A nanobody binding this site on the isochorismatase from Hyphomicrobiales faced a problem of mixed chemistry. The largely helical surface set greasy methionine, isoleucine and phenylalanine side chains beside polar and charged ones, so a binder had to cover the former without stranding the latter. All structures and outcomes here were computed, and none came from an assay.

Target sequence: MNTQPCPSATAPVSKEALRAQVRRFLDDDPADDDNLMDFGLNSIAAMQLVAEWKAARLDVNFVEFARCPTLDALWDLLKRKSMGDA

Starting nanobody: EVQLVESGGGLVQPGGSLRLSCAASGGTSSRYARGWFRQAPGKEREFVAAIDTGSGATAYADSVKGRFTISADNSKNTAYLQMNSLKPEDTAVYYCAKERSFLEFDWGQGTLVTVSS

Here is the predicted structure of the unmutated complex.
């Protein structure tokens, strides 16, 4: 019956998918280089995102997340984590 | 200057329940995030659950979702972690956390939870 890991979380396959994941926690729509905390991203949101990415085998920690305050930076981080897995 | 005191840890059989408490005092921060992390022997400290005590928004690690519930009583400045359906894999020292700044926390001293028959 088991054929693969349970798909309980999603890794973003595009920058647009990342934007949608992050948008859930924001008050408004940021530009790709806007500071996400200025748009309402808080520690709860960050912890939830990291937990979802870890469940999808993207091993991002909170220090790395904290250094990436924009969609551009987060996308670059996630691409690096994905390439490392490949 | 923030003081966090955990309580409620102990030994429990698999399938059992425990409720952890974390009372906070001191400090000048108005940050609202409270959370729980845990560290099993030989492993890194890992995120368990967090709550924004202002909005009530929560976050959970995938491994505890559906079994653990975080809550807060703002009048007592206390966060709680209700742990149900406990498994041996939940054995760890549980640390409560109070946000100081974005993804930076003050920590309690930890309370041991052992799930074993």
């Amino acid at each position: 019956m088991n054929t693969q890991p349970c798909p309980s979380a999603t890794a973003p396959v595009s920058k647009e998918a990342l934007r949608a994941q992050v948008r859930r926690f924001l008050d408004d729509d940021p530009a790709d280089d806007d500071n996400l905390m200025d748009f309402g991203l808080n520690s709860i949101a960050a912890m939830q995102l990291v937990a979802e990415w870890k469940a999808a085998r993207l091993d991002v920690n909170f220090v790395e997340f904290a250094r990436c305050p924009t969609l551009d930076a987060l996308w670059d981080l996630l691409k690096r984590k994905s390439m490392g897995d490949a | 200057e923030v003081q966090l005191v955990e309580s409620g840890g102990g030994l429990v059989q698999p399938g059992g329940s425990l409720r952890l408490s974390c009372a906070a005092s001191g400090g000048t921060s108005s940050r609202y995030a409270r959370g729980w992390f845990r560290q099993a022997p030989g492993k890194e400290r890992e995120f368990v659950a967090a709550i924004d005590t202002g909005s009530g928004a929560t976050a959970y690690a995938d491994s505890v979702k559906g079994r653990f519930t975080i809550s807060a009583d703002n009048s007592k400045n206390t966060a709680y972690l209700q742990m149900n359906s406990l498994k041996p894999e939940d054995t760890a020292v549980y640390y409560c956390a109070k946000e100081r700044s974005f993804l930076e926390f003050d920590w309690g001293q930890g309370t041991l939870v052992t799930v074993s028959s």

Numbering runs sequentially along each chain, with no antibody scheme, and every edit is to the binder.

## Mutant 1: L103I

L103I, in CDR3, scored below the starting design. Leucine had rested against target S43, A46, F62, F65 and A66, with its backbone hydrogen-bonded to S43. The mutant could not be placed reliably. Isoleucine is equally greasy but branches nearer the backbone, so shape probably mattered.

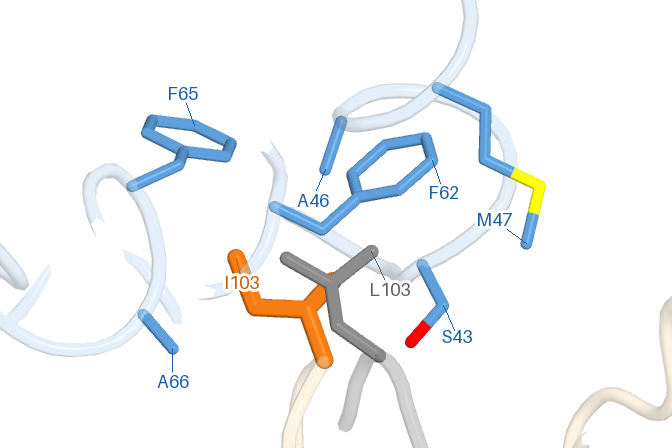
L103I beside target S43, A46, F62 and F65, with the old side chain gray, the new one orange and target residues blue. These views use one predicted model apiece and draw its polar contacts as dashes; the discussion ignores those that don't recur across predictions.

## Mutant 2: F102R

With F102R, also in CDR3, predicted binding was far weaker. The ring had lain across target M37, N42, S43, A46, F65 and A66, whereas arginine gave no trustworthy pose. This mostly nonpolar patch presumably suited a flexible, charged side chain poorly.

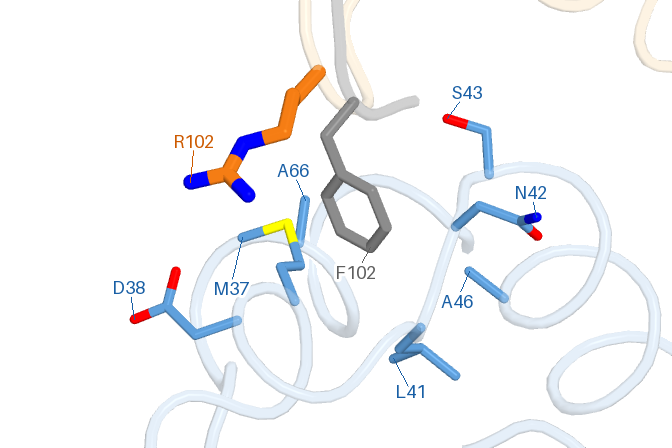
F102R with target M37, N42, S43, A46 and A66.

## Mutant 3: A57L, A59E and S101D

Together, A57L and A59E in CDR2 and S101D in CDR3 were inferior by the score. Binder A59 had leaned on target Q48, while A57 and S101 had only grazed target I44 and S43, respectively. The new pose was uncertain, and the effects of added bulk and charge could not be separated.

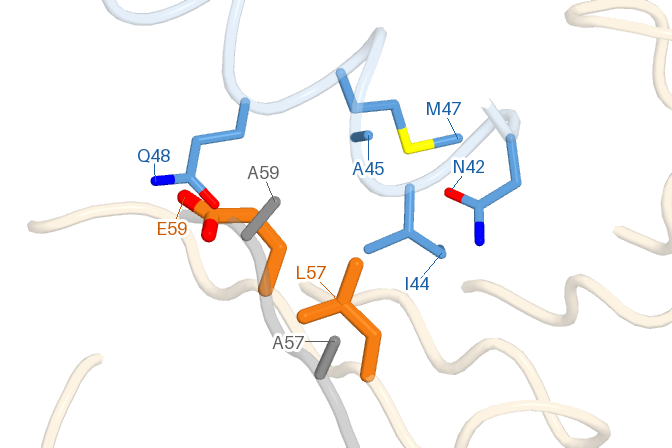
A59E and A57L near target I44, M47 and Q48.

## Mutant 4: A59G

A59G scored above the starting design and became the best design so far. Alanine had pressed against target Q48, but glycine only brushed Q48 and I44. Binder framework residue E44 gained a salt bridge to target K54, though it also neared the like-charged target D59, and binder F105 reached target F62. Binder A33 lost its packing on target I44, as did F102 on target N42 and A46. Removing a methyl group may have let the nanobody settle differently.

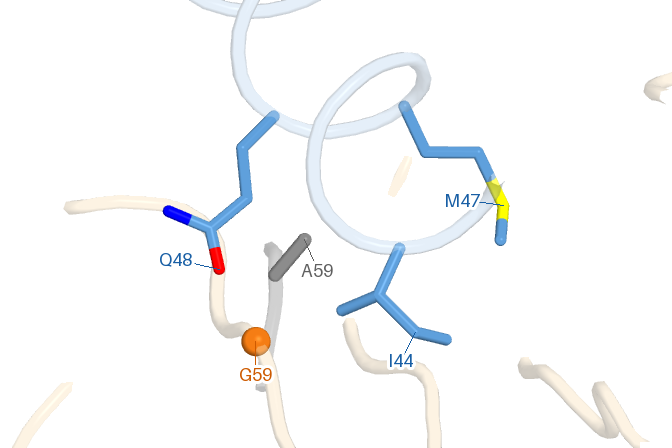
A59G with target I44, M47 and Q48.

## Mutant 5: F102I

F102I made predicted binding far weaker than in the A59G design. Phenylalanine had covered target M37, S43, F65 and A66, while isoleucine scarcely reached M37 and A66. Binder A50 gained contact with target I44, but the salt bridge disappeared. Taken with the arginine result, this suggested a need for a broad aromatic ring.

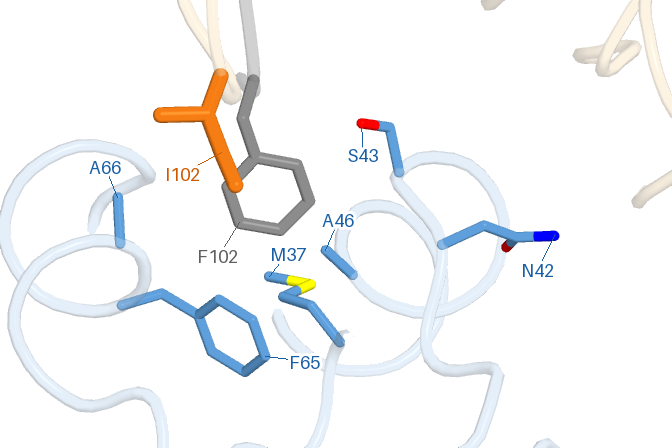
F102I against target M37, S43, F65 and A66.

## Mutant 6: G54R

G54R, in CDR2, left the score about level and was not retained. Neither glycine nor arginine made lasting contact with the target, which probably explained why so large a change was tolerated.

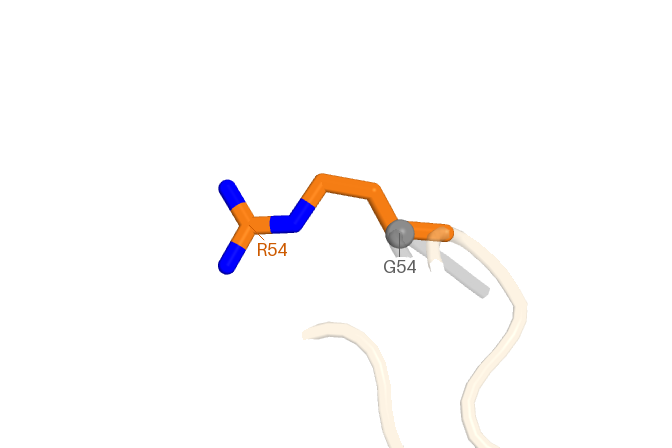
G54R, with no target residue close enough to draw.

## Mutant 7: F105N

The CDR3 edit F105N scored far below the best design so far. The ring had packed against target M47 and F62, and asparagine yielded no dependable complex. A small amide was probably a poor partner for these two nonpolar side chains.

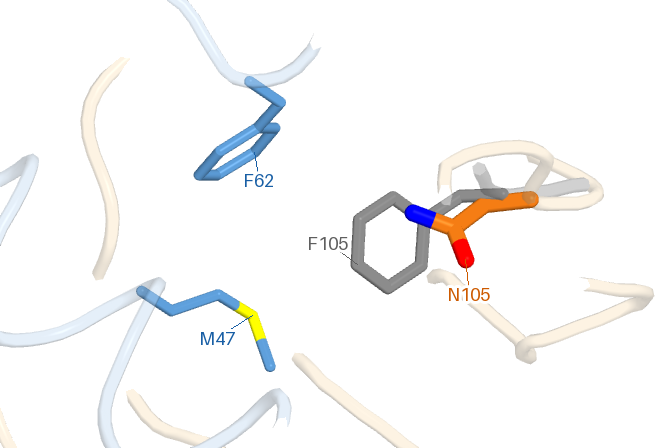
F105N, laid onto the earlier design's pose, beside target M47 and F62.

## Mutant 8: A33V

A33V, in CDR1, was superior by the score and was carried forward with A59G. Alanine had only skimmed target S43, I44 and M47. Valine packed against I44, and binder A50 now did too. The two extra methyl groups plausibly filled a small hydrophobic gap.

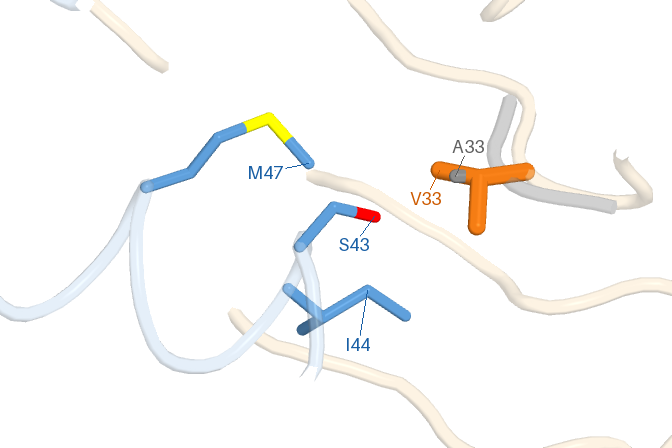
A33V near target S43, I44 and M47.

## Mutant 9: L103N

Predicted binding was far weaker with L103N. Leucine had nestled among target S43, A46, F62 and F65, but the mutant's placement was unreliable. Asparagine has a similar outline with a polar tip. Alongside L103I, this implied that the pocket needed both leucine's shape and its hydrophobicity.

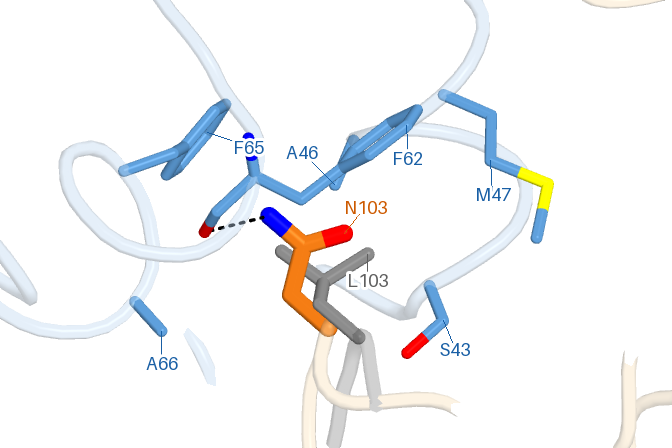
L103N among target S43, A46, F62 and F65.

## Mutant 10: A50M

A50M, in CDR2, scored below the best design so far. Like alanine, methionine contacted target I44 and M47. Binder F102 added target L41 and A46, and the L103 backbone regained its hydrogen bond to target S43. However, the salt bridge was lost, as was contact between binder F47 and target Q48. The extra bulk may have nudged the interface out of position.

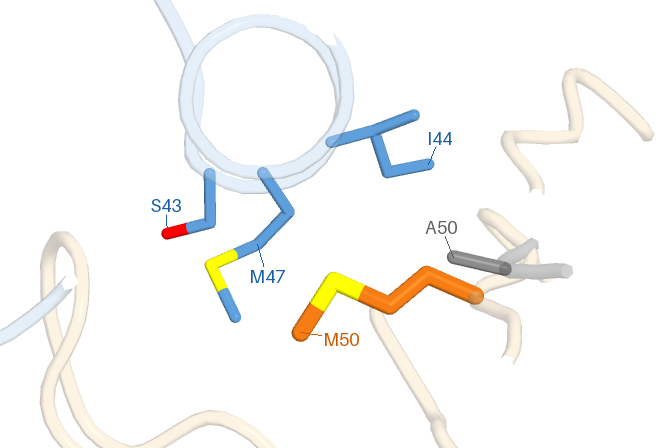
A50M beside target I44 and M47.

## Mutant 11: A50I

A50I was inferior by the score. Isoleucine kept alanine's contacts with target I44 and M47 and reproduced methionine's gains and losses, while binder F102 also left target A66. Since flexible and branched replacements both cost something, room here seemed limited.

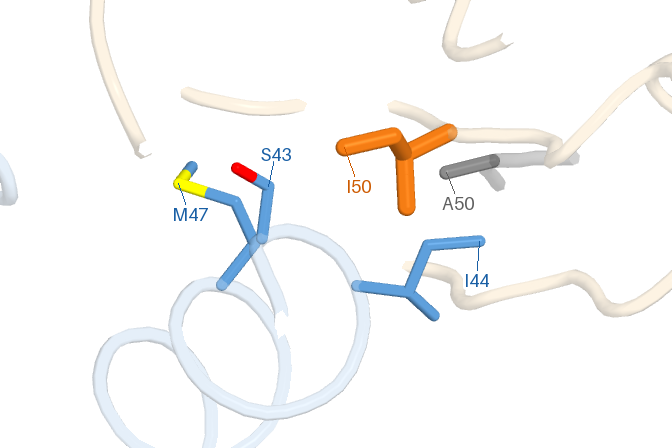
A50I beside target I44 and M47.

## Mutant 12: G54R, A57S and S101A

Combining G54R, A57S and S101A gave stronger predicted binding, and all three joined A33V and A59G in the best design so far. Binder positions 54 and 101 had no persistent target contact before or after, and position 57 still only grazed target I44. The contacts did not explain the gain. G54R alone had been neutral in an earlier design, and no single edit could be credited.

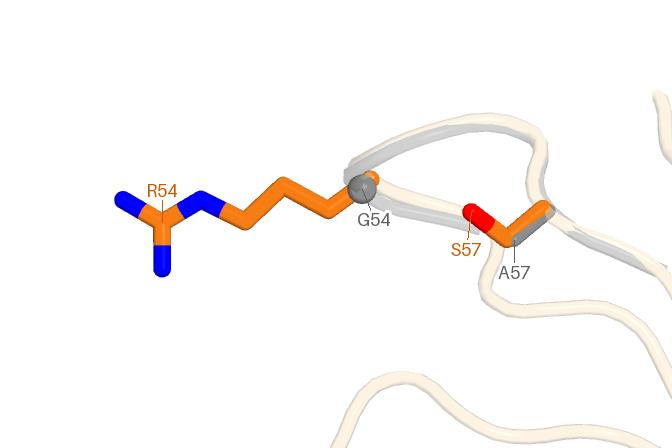
A57S and G54R, with no target residue near enough to show.

## Mutant 13: G59D

G59D scored far below the new best design. Glycine had lightly touched target I44 and Q48, and aspartate left the pose unresolved. Crowding or an unpaired charge could have been responsible, consistent with glycine's advantage over alanine and with the decline of the mutant containing A59E.

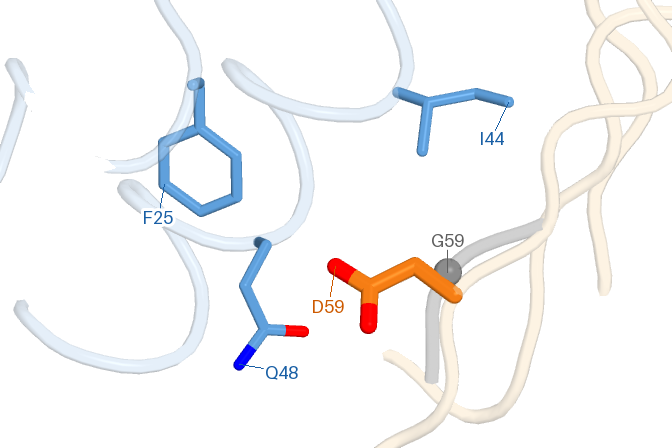
G59D with target F25, I44 and Q48.

## Mutant 14: I51V

With I51V, in CDR2, predicted binding was essentially unchanged, and isoleucine stayed. Both residues made only glancing contact with target I44, so the missing carbon apparently mattered little.

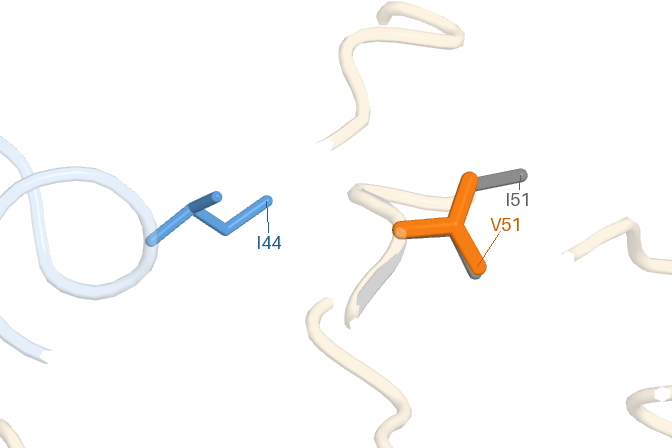
I51V near target I44.

## Mutant 15: D52L, L103P and F105M

The trio of D52L in CDR2 with L103P and F105M was far inferior by the score. Binder D52 had skimmed target I44, L103 had packed on target S43, A46, F62 and F65, and F105 on target M47 and F62. No credible pose emerged. Proline constrains the backbone and methionine lacks a ring, but neither effect was isolated.

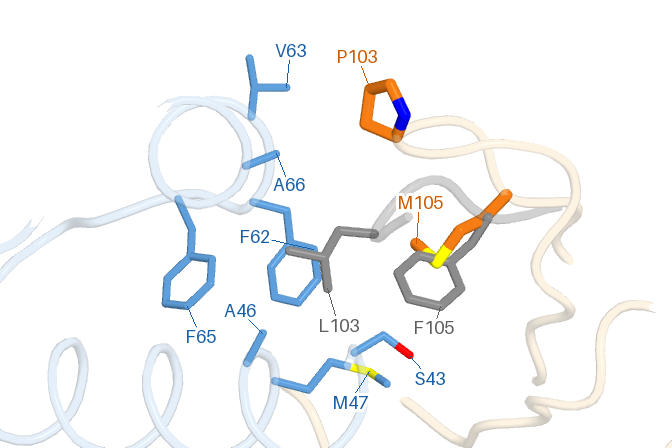
L103P and F105M, laid onto the earlier design's pose, with target S43, A46, M47, F62 and F65.

## Mutant 16: E99S

E99S, in CDR3, made predicted binding far weaker. Glutamate had hydrogen-bonded to target S43, while serine, probably too short, found no steady partner. The backbone of binder Y60 also lost its hydrogen bond to target Q48. New packing by binder F102 and L103 did not compensate, nor did separating the like charges of binder D62 and target E52.

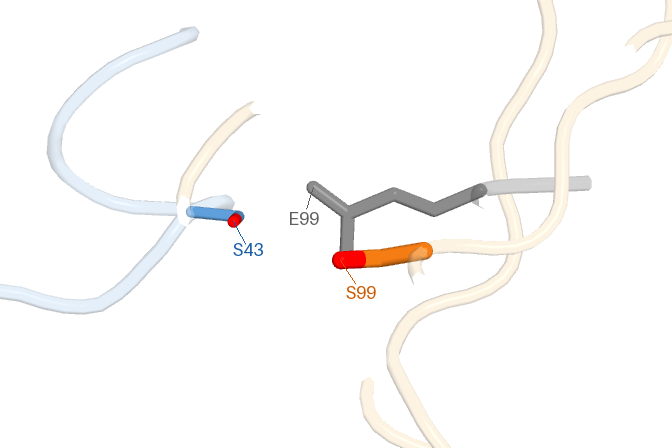
E99S beside target S43.

## Mutant 17: V33I

V33I scored below the best design so far. Isoleucine packed on target I44 as valine had, but the hydrogen bond from binder Y60 to target Q48 was lost. The gap seemed to fit valine, with alanine too small and isoleucine too large.

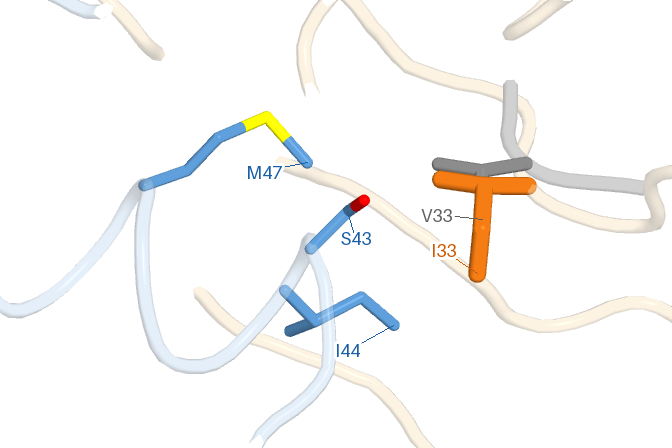
V33I near target S43, I44 and M47.

## Mutant 18: D52E, T58V and F105V

D52E and T58V in CDR2, combined with F105V, gave far weaker predicted binding. Binder positions 52 and 58 still just brushed target I44. Valine at 105 lost target F62 and hardly reached target M47, which binder A50 also left, although L103 gained a backbone hydrogen bond to target S43 and contact with A66. Losing the ring was a plausible cause, given F105N, but the edits were not tested separately.

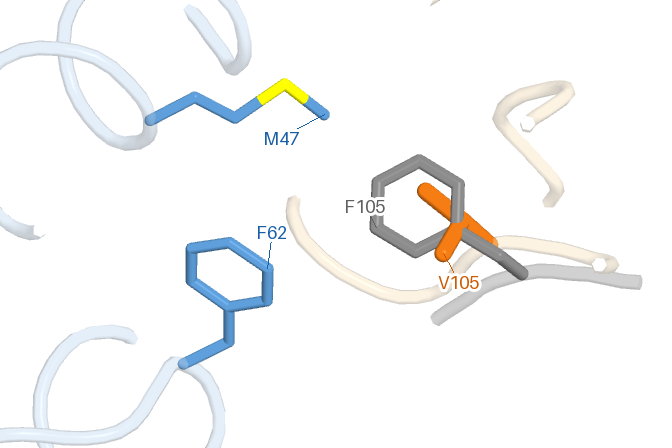
F105V with target M47 and F62.

## What the predictions favored

The best design overall was mutant 12, carrying A33V, G54R, A57S, A59G and S101A. It scored far above the start, and its interface was predicted with confidence.

Final sequence: EVQLVESGGGLVQPGGSLRLSCAASGGTSSRYVRGWFRQAPGKEREFVAAIDTRSGSTGYADSVKGRFTISADNSKNTAYLQMNSLKPEDTAVYYCAKERAFLEFDWGQGTLVTVSS

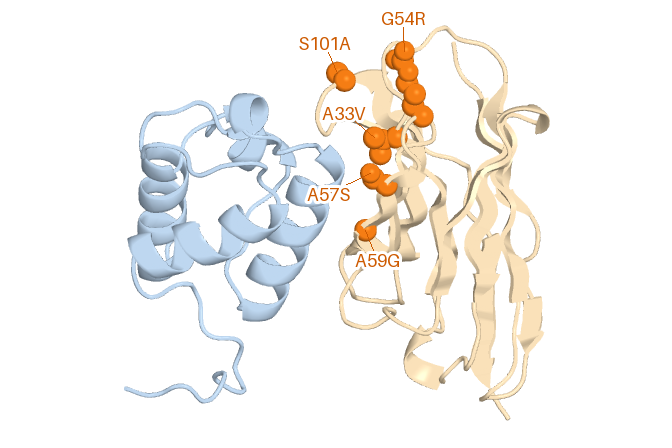
The whole final complex, with the target pale blue, the binder pale orange and side chains differing from the start as orange spheres.

The predictions favored a hydrophobic CDR3: aromatic F102 over target M37 and A66, L103 against target A46, F62 and F65, and aromatic F105 on target M47 and F62. Binder E99 supplied a long polar side chain to reach target S43. Around target I44 and Q48, close fit was preferred, with valine at binder position 33, alanine at 50 and glycine at 59.

The unedited framework also took part. Binder F37 and F47 covered target M47, the Y60 backbone bonded to target Q48, and binder E44 paired with target K54. The changes to avoid were removing the CDR3 rings, altering L103, shortening E99, enlarging position 33 beyond valine, and adding bulk at 50 or negative charge at 59.